# Side-chain swaps in a nanobody against a Rhizobium DUF6894 protein

The starting design is a 122-residue nanobody (VHH) that lays its CDR3 loop across a DUF6894 family protein from an unclassified Rhizobium. All structures and binding effects described here are computed predictions, not measurements.

Target sequence, possibly one domain of the protein: MSFRESHKRLMPFTFHGTADRQPSFRPLMEDKMLFYFNVRSDESFDADDEGIDLPSLEAARREATKSAREMVAELILYDQRIDGMRFEITDEKGNVLSTVPFRDVIKFD

Starting nanobody: QVQLVESGGGSVQPGESLRLSCQASGRISSLYSVAWYRQAPGKQRELVARILKNGGTEYGDSAWGRFTISRDNTRNTVYLQMTSLNVEDTAVYYCNGLEFYEGGNLYLTAYWGRGTQVTVSS

Predicted structure:
Amino acid sequence: MSFRESHKRLMPFTFHGTADRQPSFRPLMEDKMLFYFNVRSDESFDADDEGIDLPSLEAARREATKSAREMVAELILYDQRIDGMRFEITDEKGNVLSTVPFRDVIKFD
Amino acid sequence: QVQLVESGGGSVQPGESLRLSCQASGRISSLYSVAWYRQAPGKQRELVARILKNGGTEYGDSAWGRFTISRDNTRNTVYLQMTSLNVEDTAVYYCNGLEFYEGGNLYLTAYWGRGTQVTVSS
Repeated sequence: MSFRESHKRLMPFTFHGTADRQPSFRPLMEDKMLFYFNVRSDESFDADDEGIDLPSLEAARREATKSAREMVAELILYDQRIDGMRFEITDEKGNVLSTVPFRDVIKFD
Repeated sequence: QVQLVESGGGSVQPGESLRLSCQASGRISSLYSVAWYRQAPGKQRELVARILKNGGTEYGDSAWGRFTISRDNTRNTVYLQMTSLNVEDTAVYYCNGLEFYEGGNLYLTAYWGRGTQVTVSS
């Protein structure tokens, strides 16, 4: 079993699992948006073709930061440069909404 | 999921050449990088050569000037041409591949071949 299996893509929270709780006025799915997590570097571009439904750009930035930390750990083990690497978080039209540089997820101290 | 199979290892005398092949079961061009590592008995595994998706290459200190990595996307194969071999090159040579988004997941996946033995002896 690979140690990577615990880092599978997270499913966003759903609202349809709570019994007898009914929203009185709005469908629960209105609060989610589809975000794409592309990896860009000086040497390549790796597109996220699937995307993840999340409630906000802030949630998307948290997911990108968590994933970037894990990716940086692996890249370091393979003696791979990480400067210039970043997530570009986009909407479904490809507009870049936010960028998470991999170097920014590393803590010193 | 990608499987990597190495071939081309064997026994040679110092000064001779070998060409190693790493064949992938999936599209090798979709991997972020493909690399050769080697491990001699009692030593840590070390990078020999790497080729990136854009064609950029990197060589470990032990390989500089003697080895060449290349990729043939139509044959799904990465090659390591080794020249001027010496006894210190004796090791098991492993093919490694790195992939983003395997199975749609936001993480980096590493694939390893089983290795091919290279033995240089007089």

Numbering is sequential along each chain, not an antibody scheme, and residues are the nanobody's unless labelled as the target's.

In CDR3, F100, Y101, L106 and L108 cover a partly hydrophobic surface that includes target F37, V39, I52, M71, L75 and M85. Target Y78 is surrounded by N96, L98, A110 and the framework residue W112. In CDR2, K53 forms a salt bridge with target D46. Each variant is built on the best design so far and compared with it.

## L106→G, Y107→I and A110→G

In CDR3, L106 rests against target F37 and I52, Y107 grazes target H7, S67 and M71, and A110 meets target Y78. Predicted binding is far weaker, so the starting design stays. The model cannot place this variant reliably. Glycines probably remove packing and loosen the loop, though no swap is tested alone.

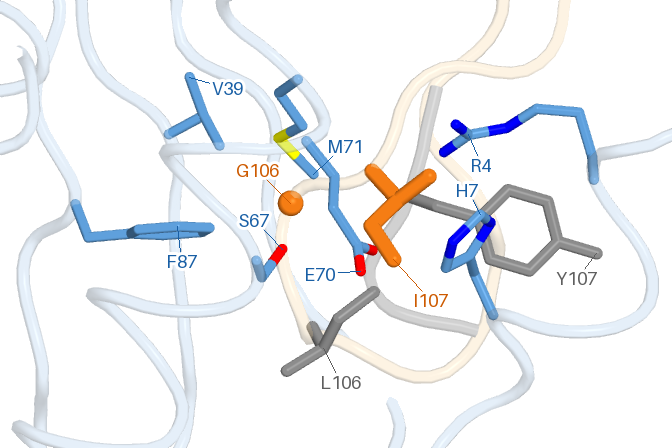
Y107→I and L106→G, laid onto the earlier pose near target H7, S67 and M71, with old side chains gray, new ones orange and target residues blue. Here and below, any dashes link polar atoms that lie close in one sampled model; the text follows the consensus of the predictions, so the two can differ.

## E58→Y and A110→F

E58 in CDR2 lies near the like charge of target D79, while A110 touches target Y78. The variant underperforms badly in silico and is dropped. No dependable pose emerges. Phenylalanine may be too bulky for alanine's space, but either swap could be responsible.

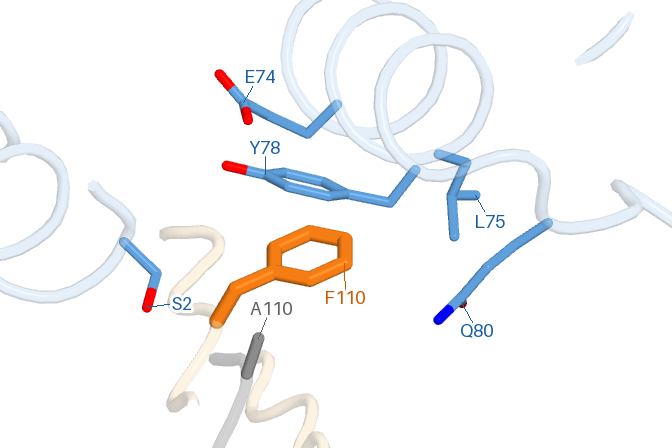
A110→F beside target E74, L75 and Y78.

## Y101→F and Y107→F

Y101 hydrogen-bonds to the backbone of target F37, V39 and D46 and lies along target D46 to D48, while Y107 makes only glancing contacts. Predicted binding is stronger, and both swaps are carried forward.

F101 keeps that packing and adds side-chain contact with target V39 and F87, while F107 settles against target H7. Burying a hydroxyl costs its hydrogen bonds to water, so phenylalanine may fit more cheaply. Which swap matters more is unresolved.

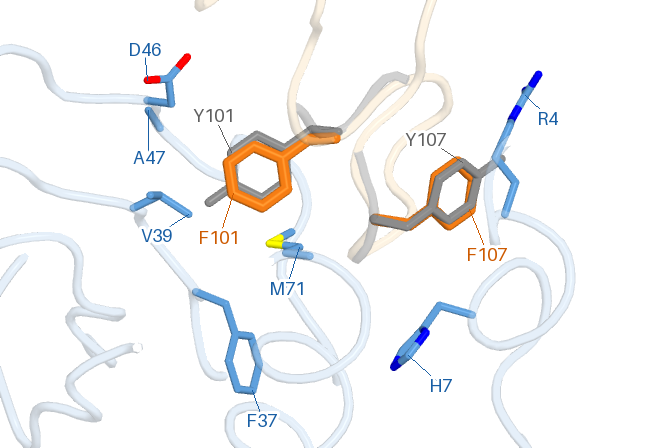
Y101→F and Y107→F among target H7, V39, D46 and A47.

## L106→P

L106 contacts target F37, I52 and S67, and its backbone hydrogen-bonds to that serine. The modelled interaction gets much weaker, and leucine stays. The variant has no convincing placement. Proline lacks a backbone NH and restricts loop shape, so it could upset both hydrogen bonding and packing.

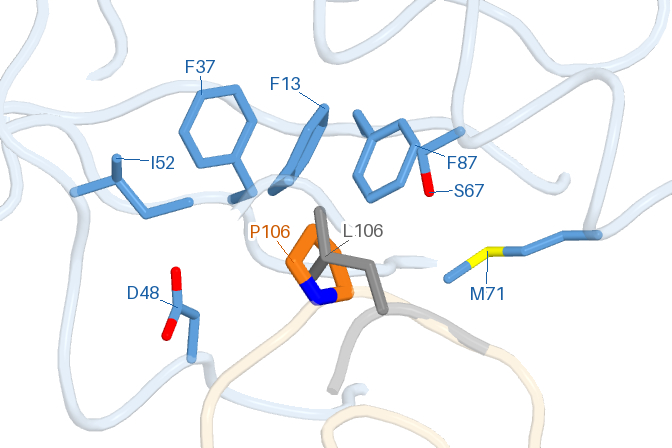
L106→P near target F37, I52 and S67.

## F101→Y, L106→F and F107→Y

F101 lies by target V39 and D46, L106 by target F37 and I52, and F107 by target H7. By the model, this variant is far less likely to bind, and it is discarded. Its pose is uncertain. Since it differs from the starting design only by L106→F, a poorly fitting ring there is the likely cause.

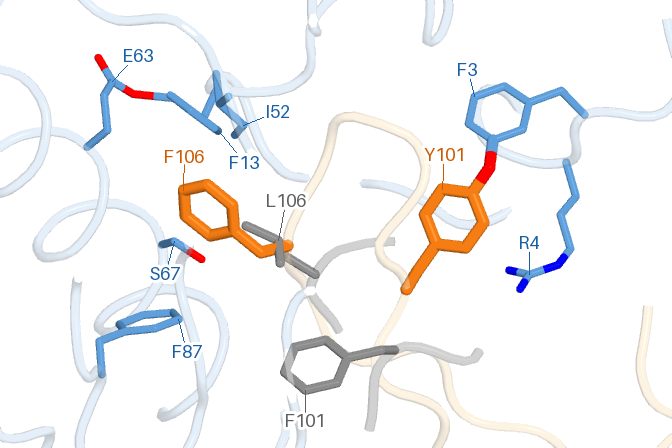
L106→F and F101→Y with target I52, S67 and F87.

## L52→N

L52 in CDR2 leans against target E43. Predicted binding is improved, and N52 joins the best design so far.

The asparagine hydrogen-bonds to target E43, and a polar amide plausibly suits this acidic neighbor better than leucine does. Elsewhere, framework Y37 gains a hydrogen bond to target D79, while Y32 in CDR1 loses contact with target S44.

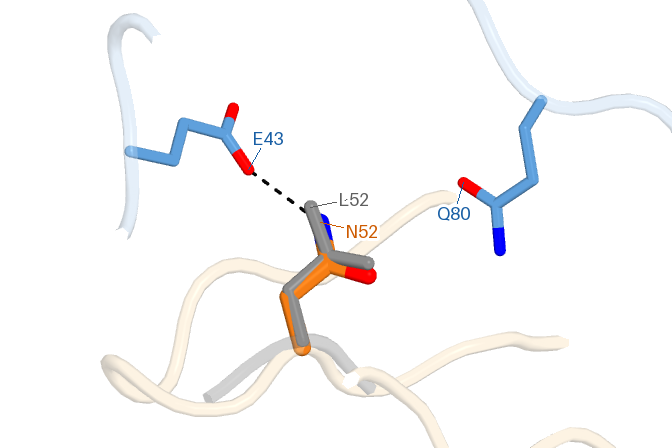
L52→N with target E43 and Q80.

## L108→I

L108 sits against target E74 and L75 in a helix. Predicted binding is reduced, so leucine is retained. Isoleucine keeps both neighbors and adds target M71, while Y32 gains contact with target Q80. These contacts do not explain the loss, though branching closer to the backbone may strain the loop.

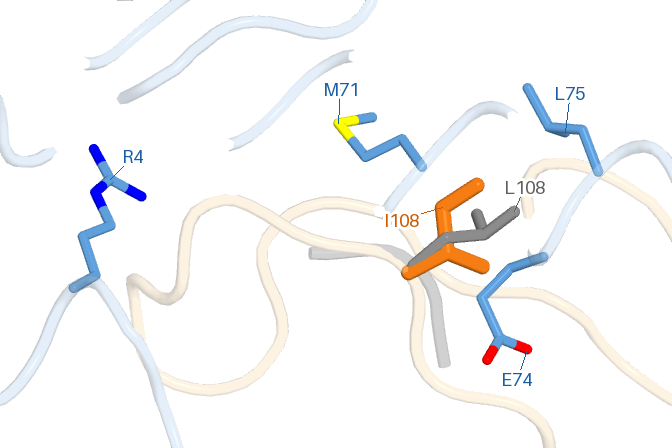
L108→I beside target M71, E74 and L75.

## G104→T

The backbone of G104 in CDR3 hydrogen-bonds to target R9. This variant underperforms in silico and is set aside. Threonine loses that bond and only brushes target E50, and the bond from Y37 to target D79 also disappears. The loop may need a backbone shape that glycine adopts more easily.

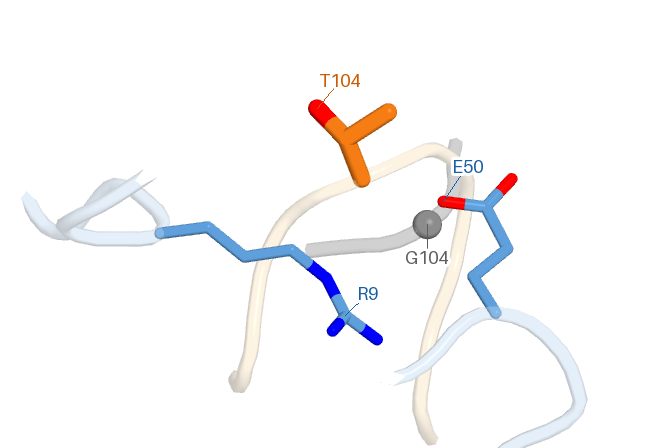
G104→T near target R9 and E50.

## F100→L and N105→I

In CDR3, F100 nestles among target V39, D46, M71 and M85, and N105 touches target K8. Predicted binding is far weaker, and neither swap is kept.

The nanobody shifts: L100 retains only target D46, and I105 has no lasting partner. F101 loses target D48, while L106 trades target F37 and I52 for target V39. Leucine probably fails to fill the ring's space, although the other swap may contribute.

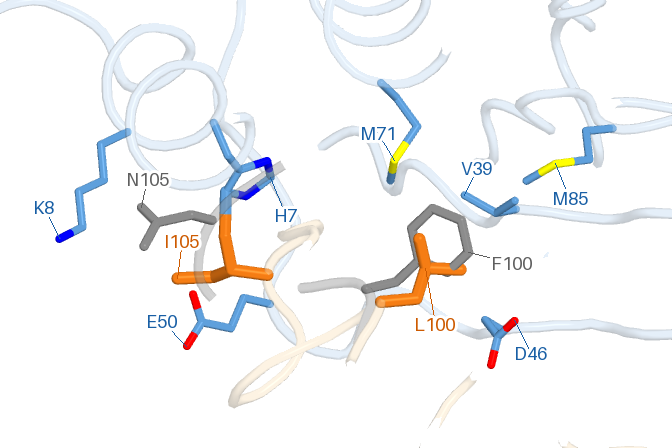
F100→L and N105→I with target K8, V39, D46, M71 and M85.

## F101→S, F107→L and L108→F

F101 covers target V39 and D46 to D48, F107 meets target R4 and H7, and L108 contacts target E74 and L75. The modelled interaction weakens sharply, so all three swaps are dropped. No reliable arrangement is found. Lost packing at 101 and crowding at 108 are both plausible causes.

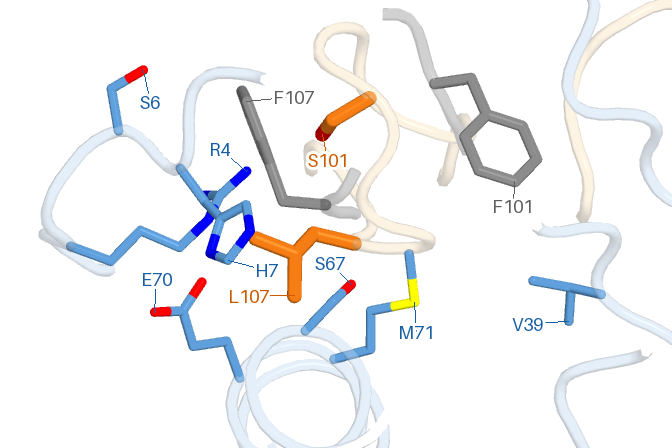
F101→S and F107→L, laid onto the earlier pose near target R4, H7 and V39.

## S30→G and G104→Y

S30 in CDR1 skims target D46, and G104 makes its backbone bond to target R9. The model rates this variant less likely to bind, and it is not kept.

G30 has no stable contact. Y104 lies against target E50 and F101 gains target F37 and N38, but the bonds to target R9 and from Y37 to target D79 are lost. The resemblance to G104→T suggests that losing glycine outweighs the added packing.

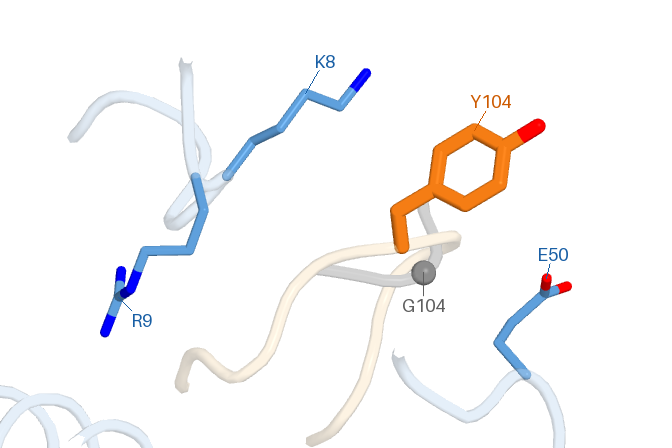
G104→Y near target K8, R9 and E50.

## F100→Y

This swap adds a hydroxyl to the ring lying among target V39, D46, M71 and M85. Predicted binding is greatly reduced, and F100 stays. The model finds no trustworthy pose. The largely hydrophobic pocket probably lacks either room or a hydrogen-bond partner for the hydroxyl.

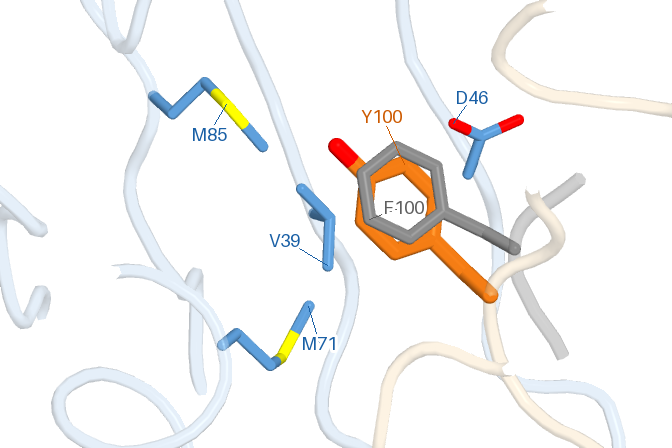
F100→Y among target V39, D46, M71 and M85.

## F100→L and T109→N

F100 occupies that same pocket, while T109 in CDR3 lightly contacts target R4. The variant underperforms by a wide margin in silico and is discarded. L100 reaches target V39 and D46 but neither methionine, and N109 has no consistent contact. Both variants with L100 lose the methionines, suggesting that the ring's reach matters, though neither isolates the swap.

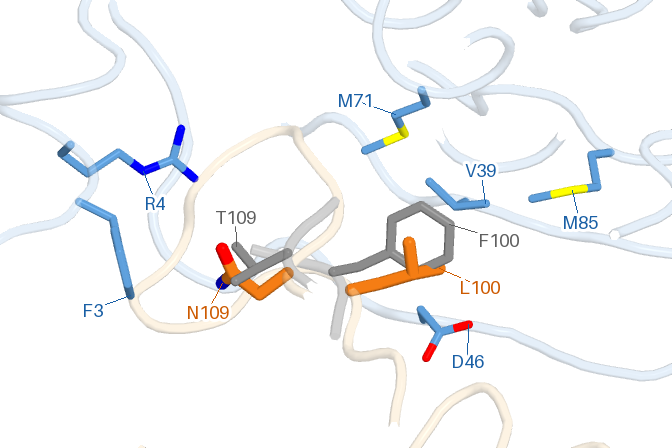
F100→L and T109→N with target R4, V39, D46, M71 and M85.

## Y32→F, N105→L and L108→Y

Y32 touches target M85, N105 meets target K8, and L108 rests on target E74 and L75. Binding becomes much less likely by the model, so the best design so far stands. The pose is unresolved. Tyrosine at 108 may crowd the helix, but the swaps cannot be separated.

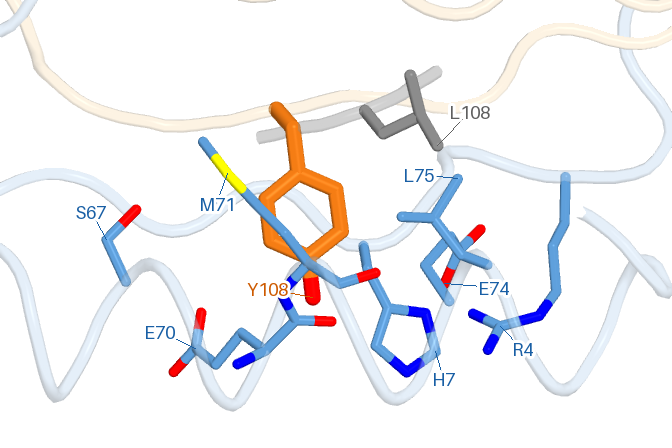
L108→Y beside target M71, E74 and L75.

## K53→V and L98→F

K53 pairs with the charge of target D46, and L98 in CDR3 contacts target Y78 and Q80. Predicted binding is much weaker, and both swaps are dropped. With no firm pose to inspect, the likely explanations are the lost salt bridge, crowding near target Y78, or both.

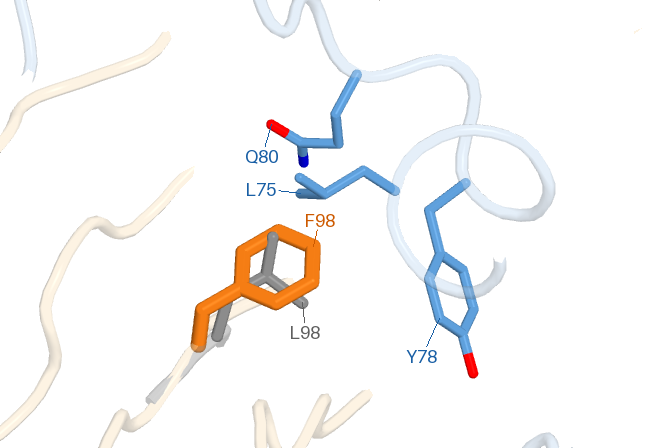
L98→F near target L75, Y78 and Q80.

## Y32→K and L106→R

Y32 lies against target M85, while L106 contacts target R9, F37, I52 and S67. The modelled interaction gets far weaker, and neither swap is retained. The variant cannot be positioned with confidence. Both swaps put charge beside hydrophobic groups, where shedding water is probably costly.

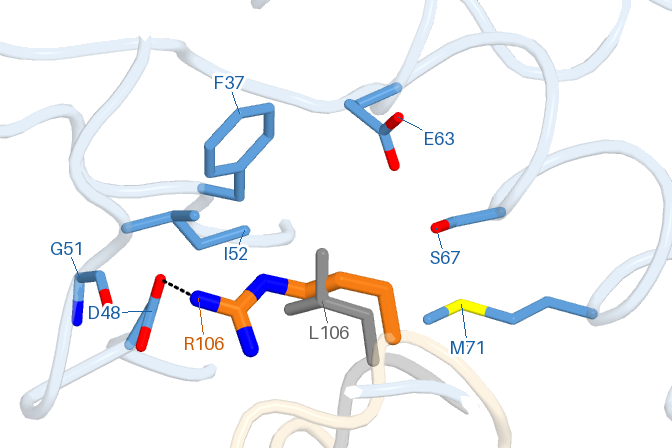
L106→R near target F37, I52 and S67.

## F107→R

F107 rests against target R4 and H7. This variant outperforms the best design so far in silico and takes its place.

R107 only grazes target M71, Y32 gains contact with target Q80, and Y37 loses its bond to target D79. These contacts do not explain the gain, although arginine may tolerate a partly exposed position better than phenylalanine.

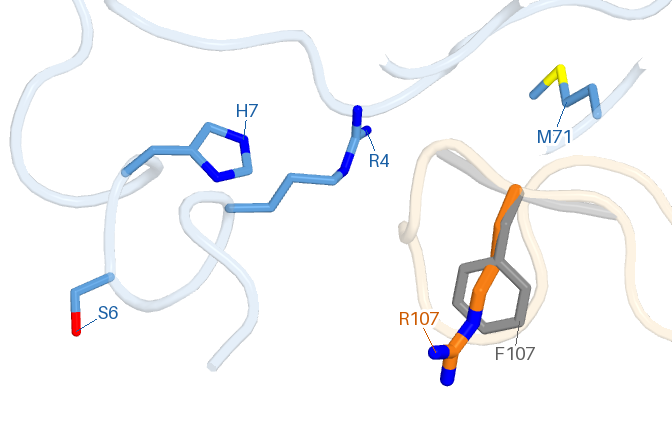
F107→R with target R4, H7 and M71.

## Y32→F, R50→Q and N105→A

Y32 contacts target Q80 and M85. R50 in CDR2 hydrogen-bonds to the backbone of target Y78 and D79 and touches target Q80, while N105 just reaches target R4. Predicted binding is stronger, and all three swaps are kept.

F32 adds target L75, Q50 hydrogen-bonds to target Q80, and A105 has no persistent contact. Y37 regains its bond to target D79, which framework L47 now also touches, and E58 forms a salt bridge with target R81. Better hydrophobic packing and rearranged polar contacts may both help, but no single swap can be credited.

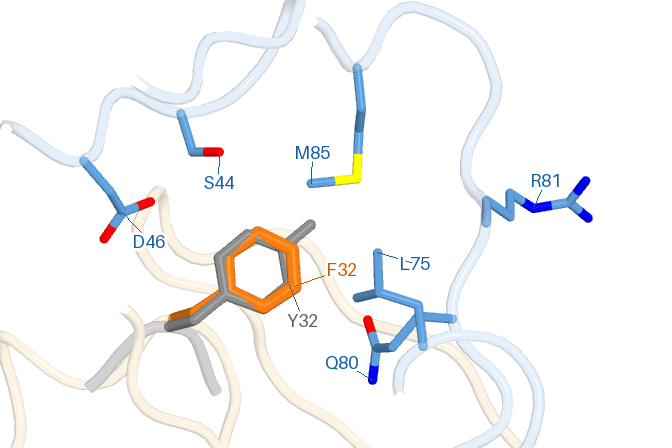
Y32→F among target L75, Q80 and M85.

## The final design

The last variant is the best overall, carrying Y32→F, R50→Q, L52→N, Y101→F, N105→A and Y107→R (by way of phenylalanine). Its predicted binding is far stronger than the starting design's, and its interface is modelled with confidence. Here R107 forms a salt bridge with target E5, a possible benefit of arginine, while the earlier bond from N52 to target E43 is not among the main contacts.

Final nanobody: QVQLVESGGGSVQPGESLRLSCQASGRISSLFSVAWYRQAPGKQRELVAQINKNGGTEYGDSAWGRFTISRDNTRNTVYLQMTSLNVEDTAVYYCNGLEFFEGGALRLTAYWGRGTQVTVSS

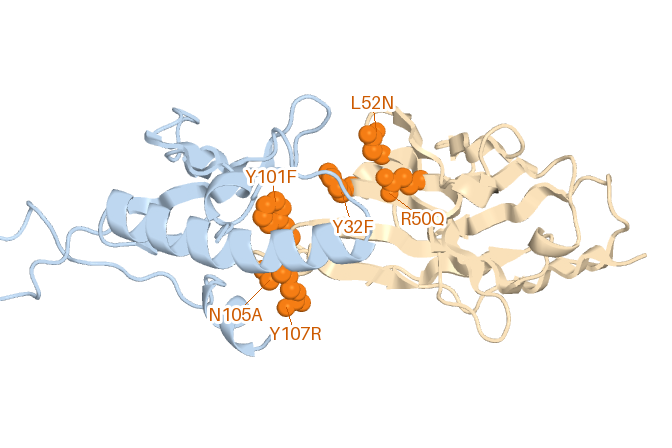
The final complex, with the target pale blue, the nanobody pale orange and side chains that differ from the start as orange spheres.

## What this target wants from a binder

The predictions favor a closely fitted hydrophobic CDR3. Position 100 does best with phenylalanine reaching target M71 and M85, and even an added hydroxyl is strongly disfavored. Phenylalanine also suits 101. Leucine is preferred at 106, against target F37 and I52, and at 108, against target E74 and L75. Glycine is favored at 104, probably for loop shape.

Around this core, the predictions favor polar side chains, with asparagine at 52 and arginine at 107 each supported by a single swap. F32, Q50 and A105 are supported only as a group. The best design also preserves the salt bridge from K53 to target D46 and the enclosure of target Y78 by N96, L98, A110 and W112.

The predictions argue against proline at 106 and isoleucine at 108. On the less direct evidence of combined swaps, they also discourage aromatic rings at 98, 106, 108 and 110, positive charge at 32 and 106, and smaller side chains at 100, 101 and 106. Added contacts alone do not ensure stronger predicted binding; the shape and polarity of each side chain appear to matter more.